Interviewer: The target is the BAH domain of mouse origin recognition complex subunit 1, and the binder is an antibody Fv.

Target sequence: IHIKVGQFVLIQGEDNKKPYVAKLIELFQNGAEVPPKKCARVQWFVRFLEIPVSKRHLLGRSPPAQEIFWYDCSDWDNKINVETIIGPVQVVALAPEEVIPVDQKSEETLFVKLSWNKKDFAPLPPE

Starting design: VH: QITLKESGPTLVKPTQTLTLTCTFSGFSLSTVPMGASWIRQPPGKALEWLASIWWSDKKYNNPSLKSRLTVTKDTSKNQVVLTMTNMDPVDTATYYCARRYPPFVYDPNTGVWGQGTLVTVSS VL: DIQMTQSPSSLSTSVGDRVTITCRASQGDGDYLAWYQQKPGKAPKLLIYAASELASGVASRFSGSGSGTDFTFTISSLQPEDVATYFCQQDYSGSMTFGQGTKLEIK

Structure prediction before any mutation:
Amino acid sequence: IHIKVGQFVLIQGEDNKKPYVAKLIELFQNGAEVPPKKCARVQWFVRFLEIPVSKRHLLGRSPPAQEIFWYDCSDWDNKINVETIIGPVQVVALAPEEVIPVDQKSEETLFVKLSWNKKDFAPLPPE
Amino acid sequence: QITLKESGPTLVKPTQTLTLTCTFSGFSLSTVPMGASWIRQPPGKALEWLASIWWSDKKYNNPSLKSRLTVTKDTSKNQVVLTMTNMDPVDTATYYCARRYPPFVYDPNTGVWGQGTLVTVSS
Amino acid sequence: DIQMTQSPSSLSTSVGDRVTITCRASQGDGDYLAWYQQKPGKAPKLLIYAASELASGVASRFSGSGSGTDFTFTISSLQPEDVATYFCQQDYSGSMTFGQGTKLEIK
């Protein structure tokens, strides 16, 4: 698989669950492992169904399946082995007022409007 | 489904080094973004976190025990290994391994623990 | 450095009673807080996650609430099978912090 910094990727999940979504921020080699592993630093994105049921109401609407959320927390490891990457995915950033232009039969493109910080939905961070 | 099993000696002498192995079934440590933690519980006492290791090989040790603990993984055997040096009778406890997912992944299975293994430290 | 303070340390009460256990974090802000049940000789079992979410297969008499630094675990009507030690747990960047535990007994 050819990958590069700035690309969005699908990452291996459990059986019967959709893959995780991340943006590649940095590519590097972990020389401390035996054998050395190719690694990536990522920005995580979460799917609506990955958010706890009791907190989903905070969005105030029902998002389409193609809407994902920038994970805006620094509480966890953002490094992965490149071997966990399944392949690329297209992600398009939209303004909050924009309508997601999705065909119900197309699931190839994902859209991000907001961030999720484990407490509430908020505007996307700068950059 | 994921299961975890702790293995290693059940009796060690003071000053010896303890090595415990946690074996995962149902997933591969090298290709699934997850981690493992070691936790112990002295008889009748509270749980105490010891160490964690992630699929990226990032490691965390309890600061109060830092110099005594080494956590590693062997992805070819699907195992996580804890080494604890200079054992003392106060280290007598049940030792557990537990599965960890990244915190953004909200998964009810984050609480999956092994059955535990009692390690007694005595002469 | 995160510390979890849990109270009470033990509780003895009757079948059918409401049980309340509290957990206070020295620091916390939307943190991933869990409640576990541990029966003698057994590994801990997850009951509540994300402060208020019931784990799959867990009876509805168990509940959790709270945010920030103050969290509460409740058994609405105590059953005989609920005799166990209960504890809260919080994650920070790969570390885990546990409450001291609450032994729950039936009179």

Numbering runs sequentially along each chain. How does this design sit?

Designer: VH Phe104 rests against the target's Tyr20, Trp44, Val46 and Tyr71, while VH Trp54, Pro102 and Pro103 meet target Trp76. VH Arg99 and Asp107 form salt bridges with target Glu14 and Lys17, respectively, and VL touches the target loop around Pro52. All structures and outcomes here are predictions, and no experiment supports them.

Interviewer: What happens with VH F27V, VH D57H and VL E53L?

Designer: The trial ranks lower than the start, our reference. VL Leu53 cannot make the glutamate side chain's hydrogen bonds to target Ser54, but the pose is too uncertain to assign a cause.

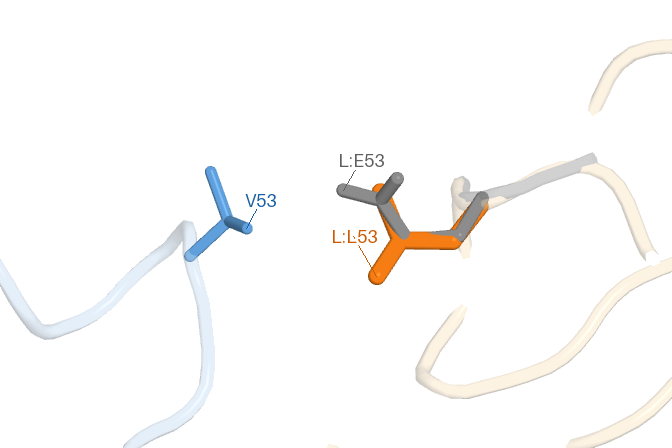
VL E53L near target Val53, with the old binder overlaid on the new pose; old side chains are gray, new ones orange and target residues blue. Each close-up shows one of several predicted models, with close polar atoms joined by dashes; the text counts only contacts that most of the models share.

Interviewer: And VH Y106L with VL G30Q?

Designer: That is predicted to be neutral, so the reference stays. Leucine preserves the tyrosine's packing against target Glu50 and Pro52 and adds Ile51. VL Gln30 hydrogen-bonds to target Lys118, while VH Tyr101 loses target Glu14.

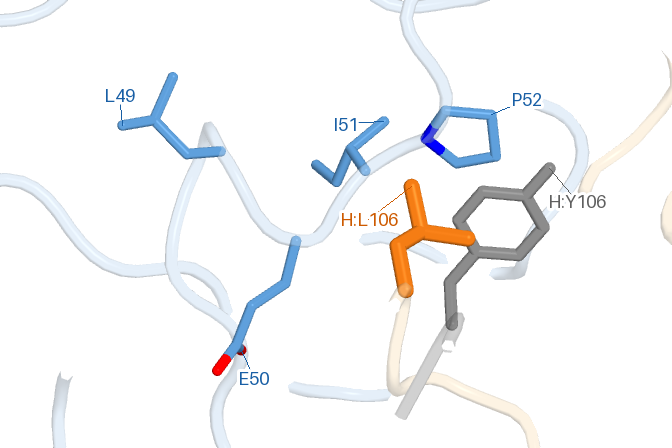
VH Y106L beside target Glu50, Ile51 and Pro52.

Interviewer: What about VH P33S, W54F and P103I?

Designer: The rank hardly moves, and none is kept. Serine adds a hydrogen bond to target Tyr20, but VH positions 54 and 103 both let go of target Trp76, possibly cancelling that gain.

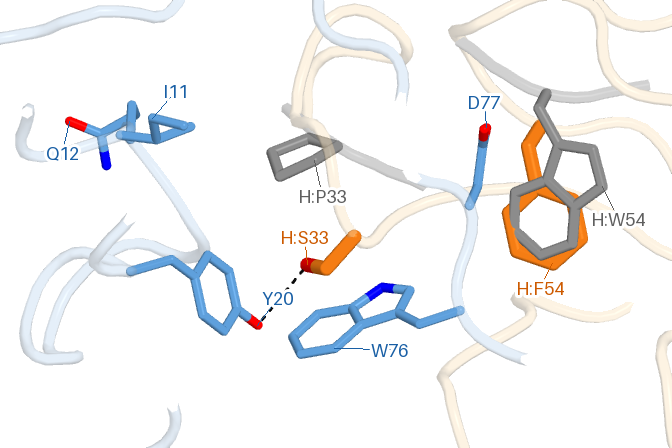
VH P33S and W54F with target Tyr20, Trp76 and Asp77.

Interviewer: How does VH Y106Q fare with VL Y92D and S93G?

Designer: Computed binding is about level, leaving the reference unchanged. The pose shifts, and glutamine trades target Pro52 for hydrogen bonds to Lys17, Lys18 and Glu50. Both new VL residues merely graze target Asp75, whose backbone the serine had hydrogen-bonded.

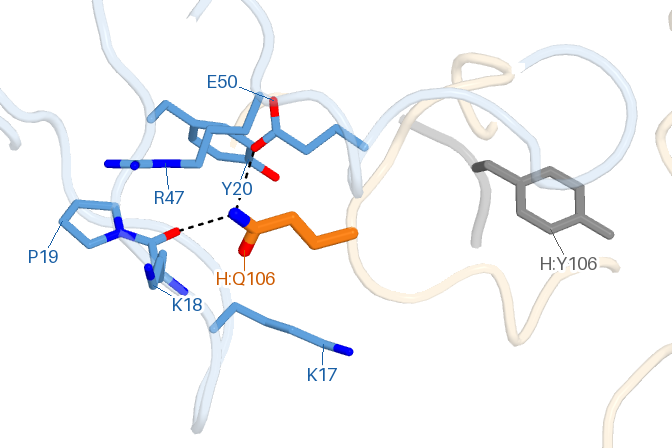
VH Y106Q with target Lys17, Lys18, Tyr20 and Glu50, the old binder overlaid on the new pose.

Interviewer: And VL D31W with G94M?

Designer: The pair is predicted to be deleterious. VL Asp31 only brushed target Lys118, and VL Gly94 had no lasting partner. The added bulk may fit poorly, but no reliable pose emerges to confirm that.

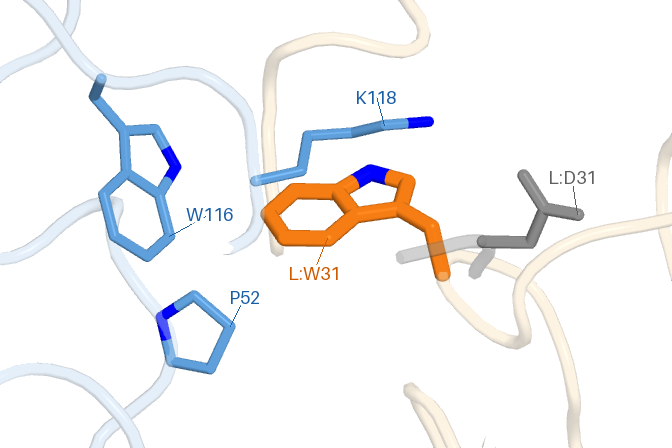
VL D31W near target Pro52, Trp116 and Lys118.

Interviewer: What of VH P103V with VL G94V?

Designer: It ranks lower. Replacing a proline that lay against target Trp76, along with a flexible glycine, could disturb either loop, though the pose is again too uncertain to tell.

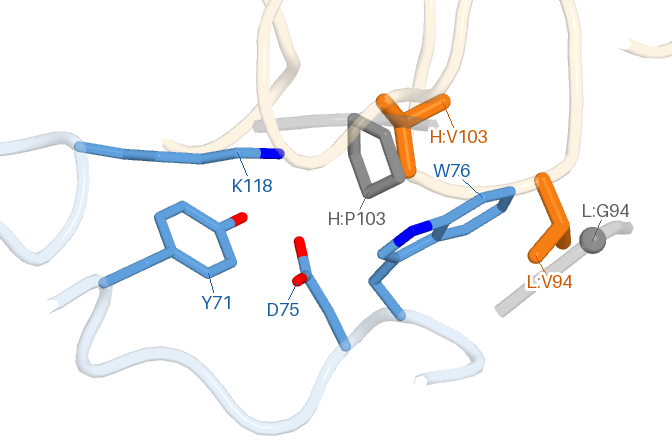
VH P103V and VL G94V with target Tyr71, Asp75, Trp76 and Lys118.

Interviewer: How about VH T31K, P103L and G111Q?

Designer: Computed binding goes up, making this the reference. Leucine keeps the proline's contact with target Trp76, while lysine stays peripheral and glutamine finds no steady partner. Elsewhere, VH Pro33, Val105 and Thr110 gain target Ile11, Glu50 and Glu14, respectively. The loops may settle better, but no single mutation can take credit.

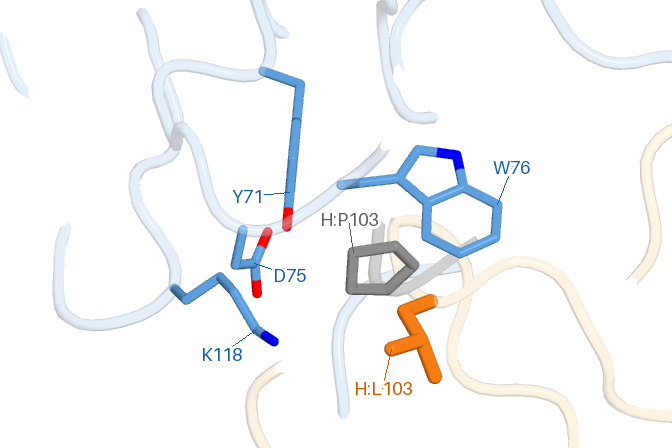
VH P103L beside target Tyr71 and Trp76.

Interviewer: What do VH W55I, VH D107W and VL E53V do?

Designer: They rank higher, and all enter the reference. Isoleucine touches target Asn81, giving up the tryptophan's contacts with Trp44, Trp76, Lys79 and Ile80. VH position 107 exchanges its salt bridge to target Lys17 for packing against Glu50, and VL position 53 still meets target Val53. Shedding negative charge near target Glu14 and Glu50 may help.

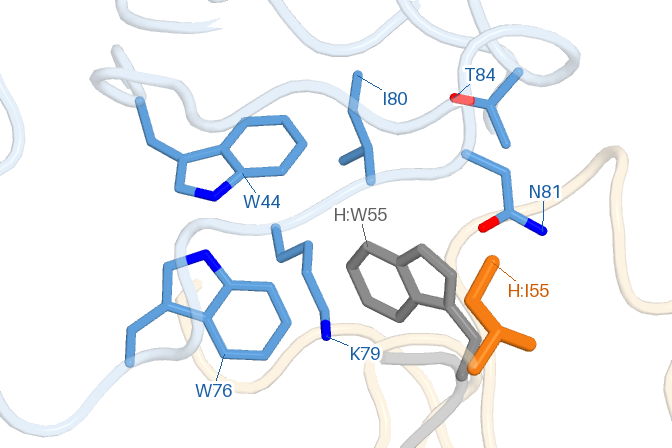
VH W55I among target Trp44, Trp76, Ile80 and Asn81.

Interviewer: And VH P33V and W107N with VL Y32E?

Designer: They are predicted to be neutral and are not kept. Valine adds target Trp44 and a backbone hydrogen bond with Gln12, while asparagine loses the packing against target Glu50, perhaps an even trade. VL position 32 skims target Lys118 either way.

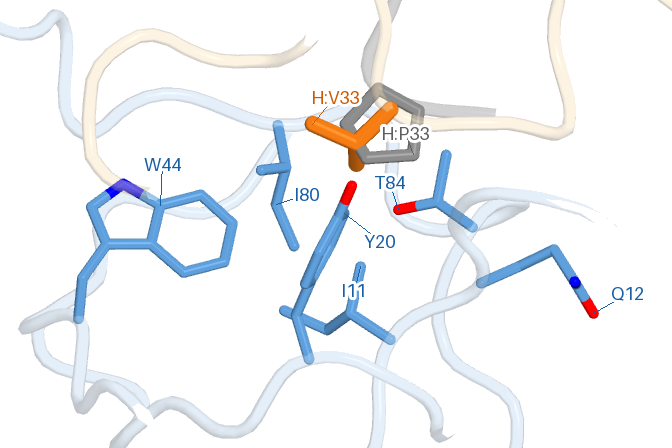
VH P33V with target Ile11, Gln12, Tyr20 and Trp44.

Interviewer: What if VH W107N comes with VH I55W?

Designer: Computed binding goes down. Asparagine again loses target Glu50, while the restored tryptophan leaves target Asn81 and hydrogen-bonds to Asp77 and Lys79. Since W107N also appears in a neutral trial, suspicion falls on VH Trp55, although the other mutations there may have masked a cost.

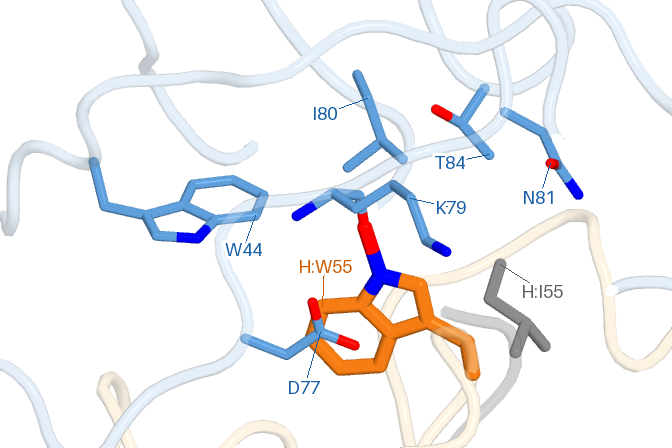
VH I55W beside target Asp77, Lys79 and Asn81.

Interviewer: How do VH K31L, D57H and F104M fare?

Designer: They rank far lower. Leucine gains target Glu83, and histidine replaces a charge repulsion with target Glu33 by a hydrogen bond, but VH Pro33 loses target Ile11 and Tyr20. Methionine touches the same largely aromatic cluster as phenylalanine. A flat, rigid ring may fill it better, though this trial does not isolate that.

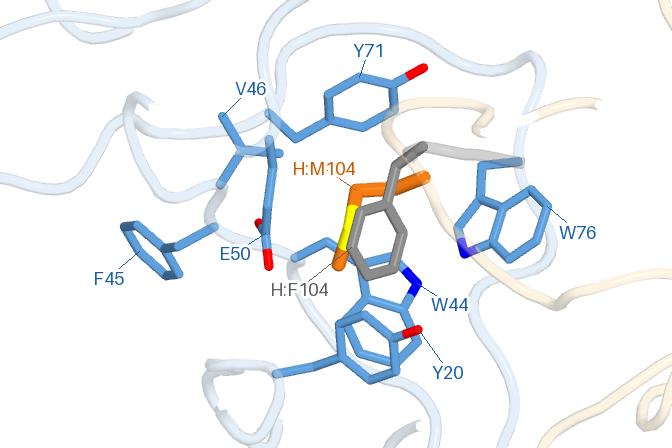
VH F104M among target Tyr20, Trp44, Tyr71 and Trp76.

Interviewer: What about VH P33A and P102F with VL D31S?

Designer: The rank is essentially unchanged, and the reference holds. Alanine gains the backbone bond with target Gln12 but loses Ile11 and Thr84. Phenylalanine keeps target Tyr20 and swaps Trp76 for Trp44, while serine forfeits a salt bridge to target Lys55.

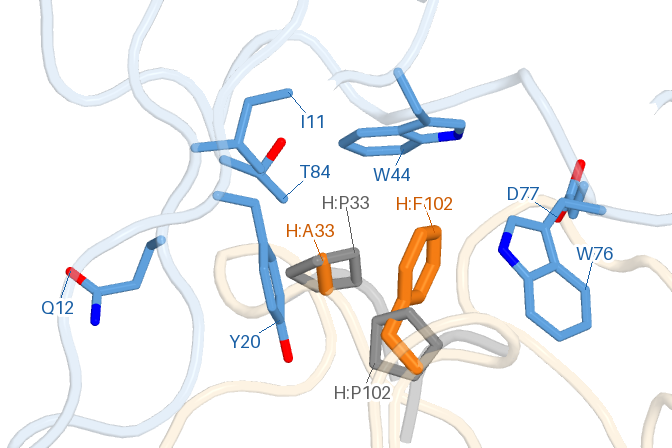
VH P33A and P102F with target Gln12, Tyr20, Trp44 and Trp76.

Interviewer: And VH P33F with Y101A?

Designer: This pair is predicted to be beneficial and joins the reference. Phenylalanine keeps target Ile11 and Tyr20, trades Thr84 for Trp44 and Ile80, and makes the backbone bond with Gln12. Valine and alanine make that bond in neutral trials, so fuller hydrophobic packing seems the likelier advantage. VH Ala101, which largely withdraws from target Glu14, may also contribute.

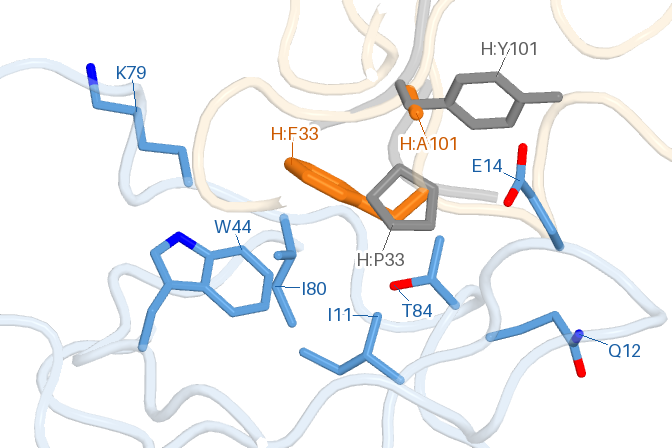
VH P33F and Y101A with target Ile11, Gln12, Glu14, Trp44 and Ile80.

Interviewer: What comes of VH V32A and S56Y?

Designer: Computed binding goes down sharply. Serine hydrogen-bonded to target Asp77 and lay against Lys79; tyrosine retains a backbone bond to Asp77 but reaches toward Glu33, Cys39 and Asn81. Alanine loses target Gly13, and VH Phe33 comes off target Ile11 and Tyr20, which may outweigh the new hydrogen bonds.

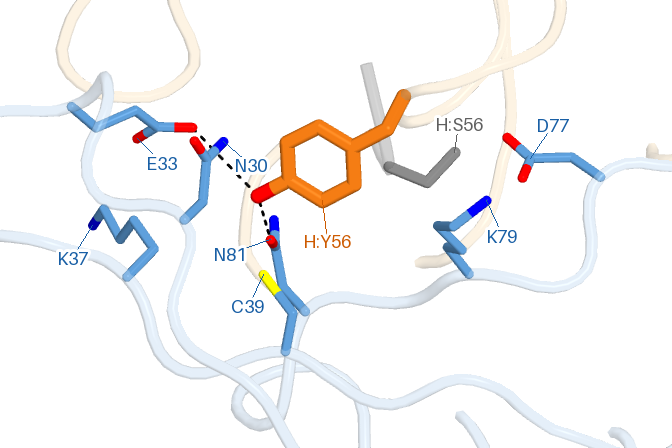
VH S56Y with target Glu33, Cys39, Asp77 and Asn81.

Interviewer: And the reversions VH K31T, I55W and W107D?

Designer: Together they are predicted to be strongly deleterious. Aspartate gives up the tryptophan's contacts with target Glu14, Lys17 and Glu50, and puts a negative charge beside Glu14, a plausible penalty. The pose shifts: VH Thr31 meets target Gly13 and VH Trp55 meets target Trp76 and Asp77, but VH Phe33 loses target Ile11.

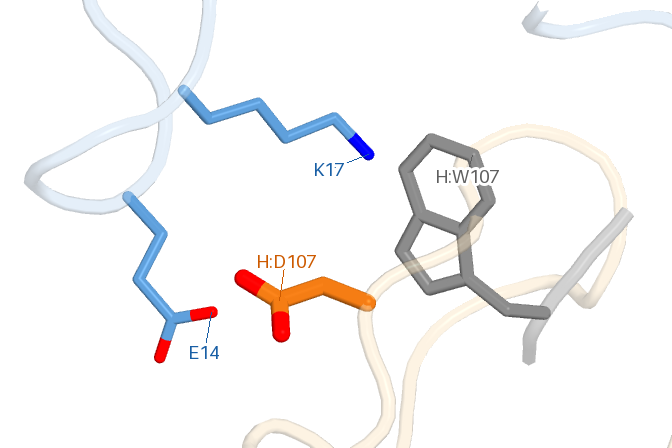
VH W107D near target Glu14 and Lys17, the old binder overlaid on the new pose.

Interviewer: How about VH S30L, Y106I and W107V?

Designer: That trial ranks lower. Leucine gains packing against target Lys37, Asn81 and Glu83. Isoleucine, however, loses target Ile51 and Val53, valine holds none of the tryptophan's partners, and VH Phe104 loses target Tyr20. The smaller side chains probably cover this surface less well.

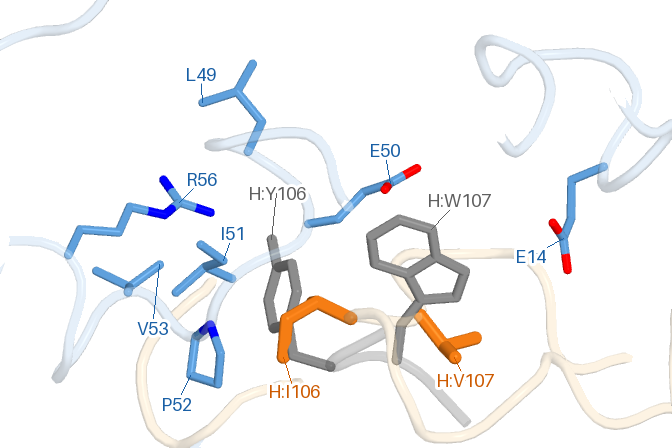
VH Y106I and W107V with target Glu14, Glu50, Ile51, Pro52 and Val53.

Interviewer: Which design ranks highest overall?

Designer: The one carrying VH T31K, P33F, W55I, Y101A, P103L, D107W and G111Q with VL E53V. It ranks far higher than the start, and its interface is predicted with confidence.

Final design: VH: QITLKESGPTLVKPTQTLTLTCTFSGFSLSKVFMGASWIRQPPGKALEWLASIWISDKKYNNPSLKSRLTVTKDTSKNQVVLTMTNMDPVDTATYYCARRAPLFVYWPNTQVWGQGTLVTVSS VL: DIQMTQSPSSLSTSVGDRVTITCRASQGDGDYLAWYQQKPGKAPKLLIYAASVLASGVASRFSGSGSGTDFTFTISSLQPEDVATYFCQQDYSGSMTFGQGTKLEIK

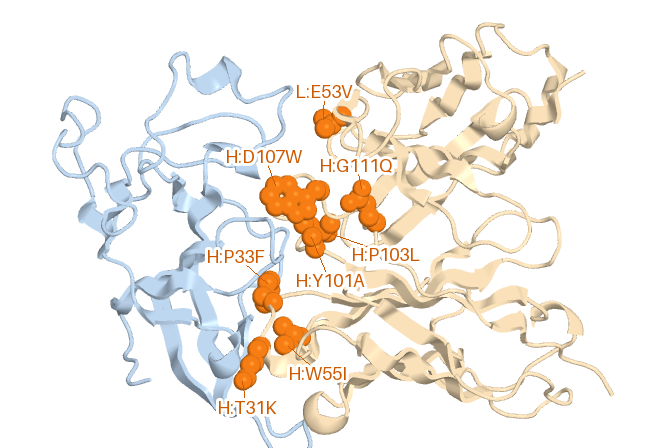
The final complex, with the target pale blue, the binder pale orange and side chains that differ from the start as orange spheres.

Interviewer: So what does this target want from a binder?

Designer: The mutations come in groups, so individual preferences are inferences. The predictions favor hydrophobic coverage of the target's Tyr20, Trp44, Tyr71 and Trp76, with phenylalanine at VH 104, another at VH 33 reaching target Ile11 and Ile80, and VH Trp54, Pro102 and Leu103 around target Trp76.

They also favor tryptophan at VH 107, spanning target Glu14, Lys17 and Glu50, with isoleucine at VH 55 and a small polar residue at VH 56. VH Tyr106 covers target Glu50 through Val53, though leucine and glutamine appear in neutral trials. At the rim, VL Asp29 and Asp31 pair with target Lys55.

The predictions argue against losing the ring at VH 104, placing an acid at VH 107, or putting bulky aromatics at VH 55 and 56. Extra hydrogen bonds at the edge do not appear to repay lost packing around target Ile11 and Tyr20.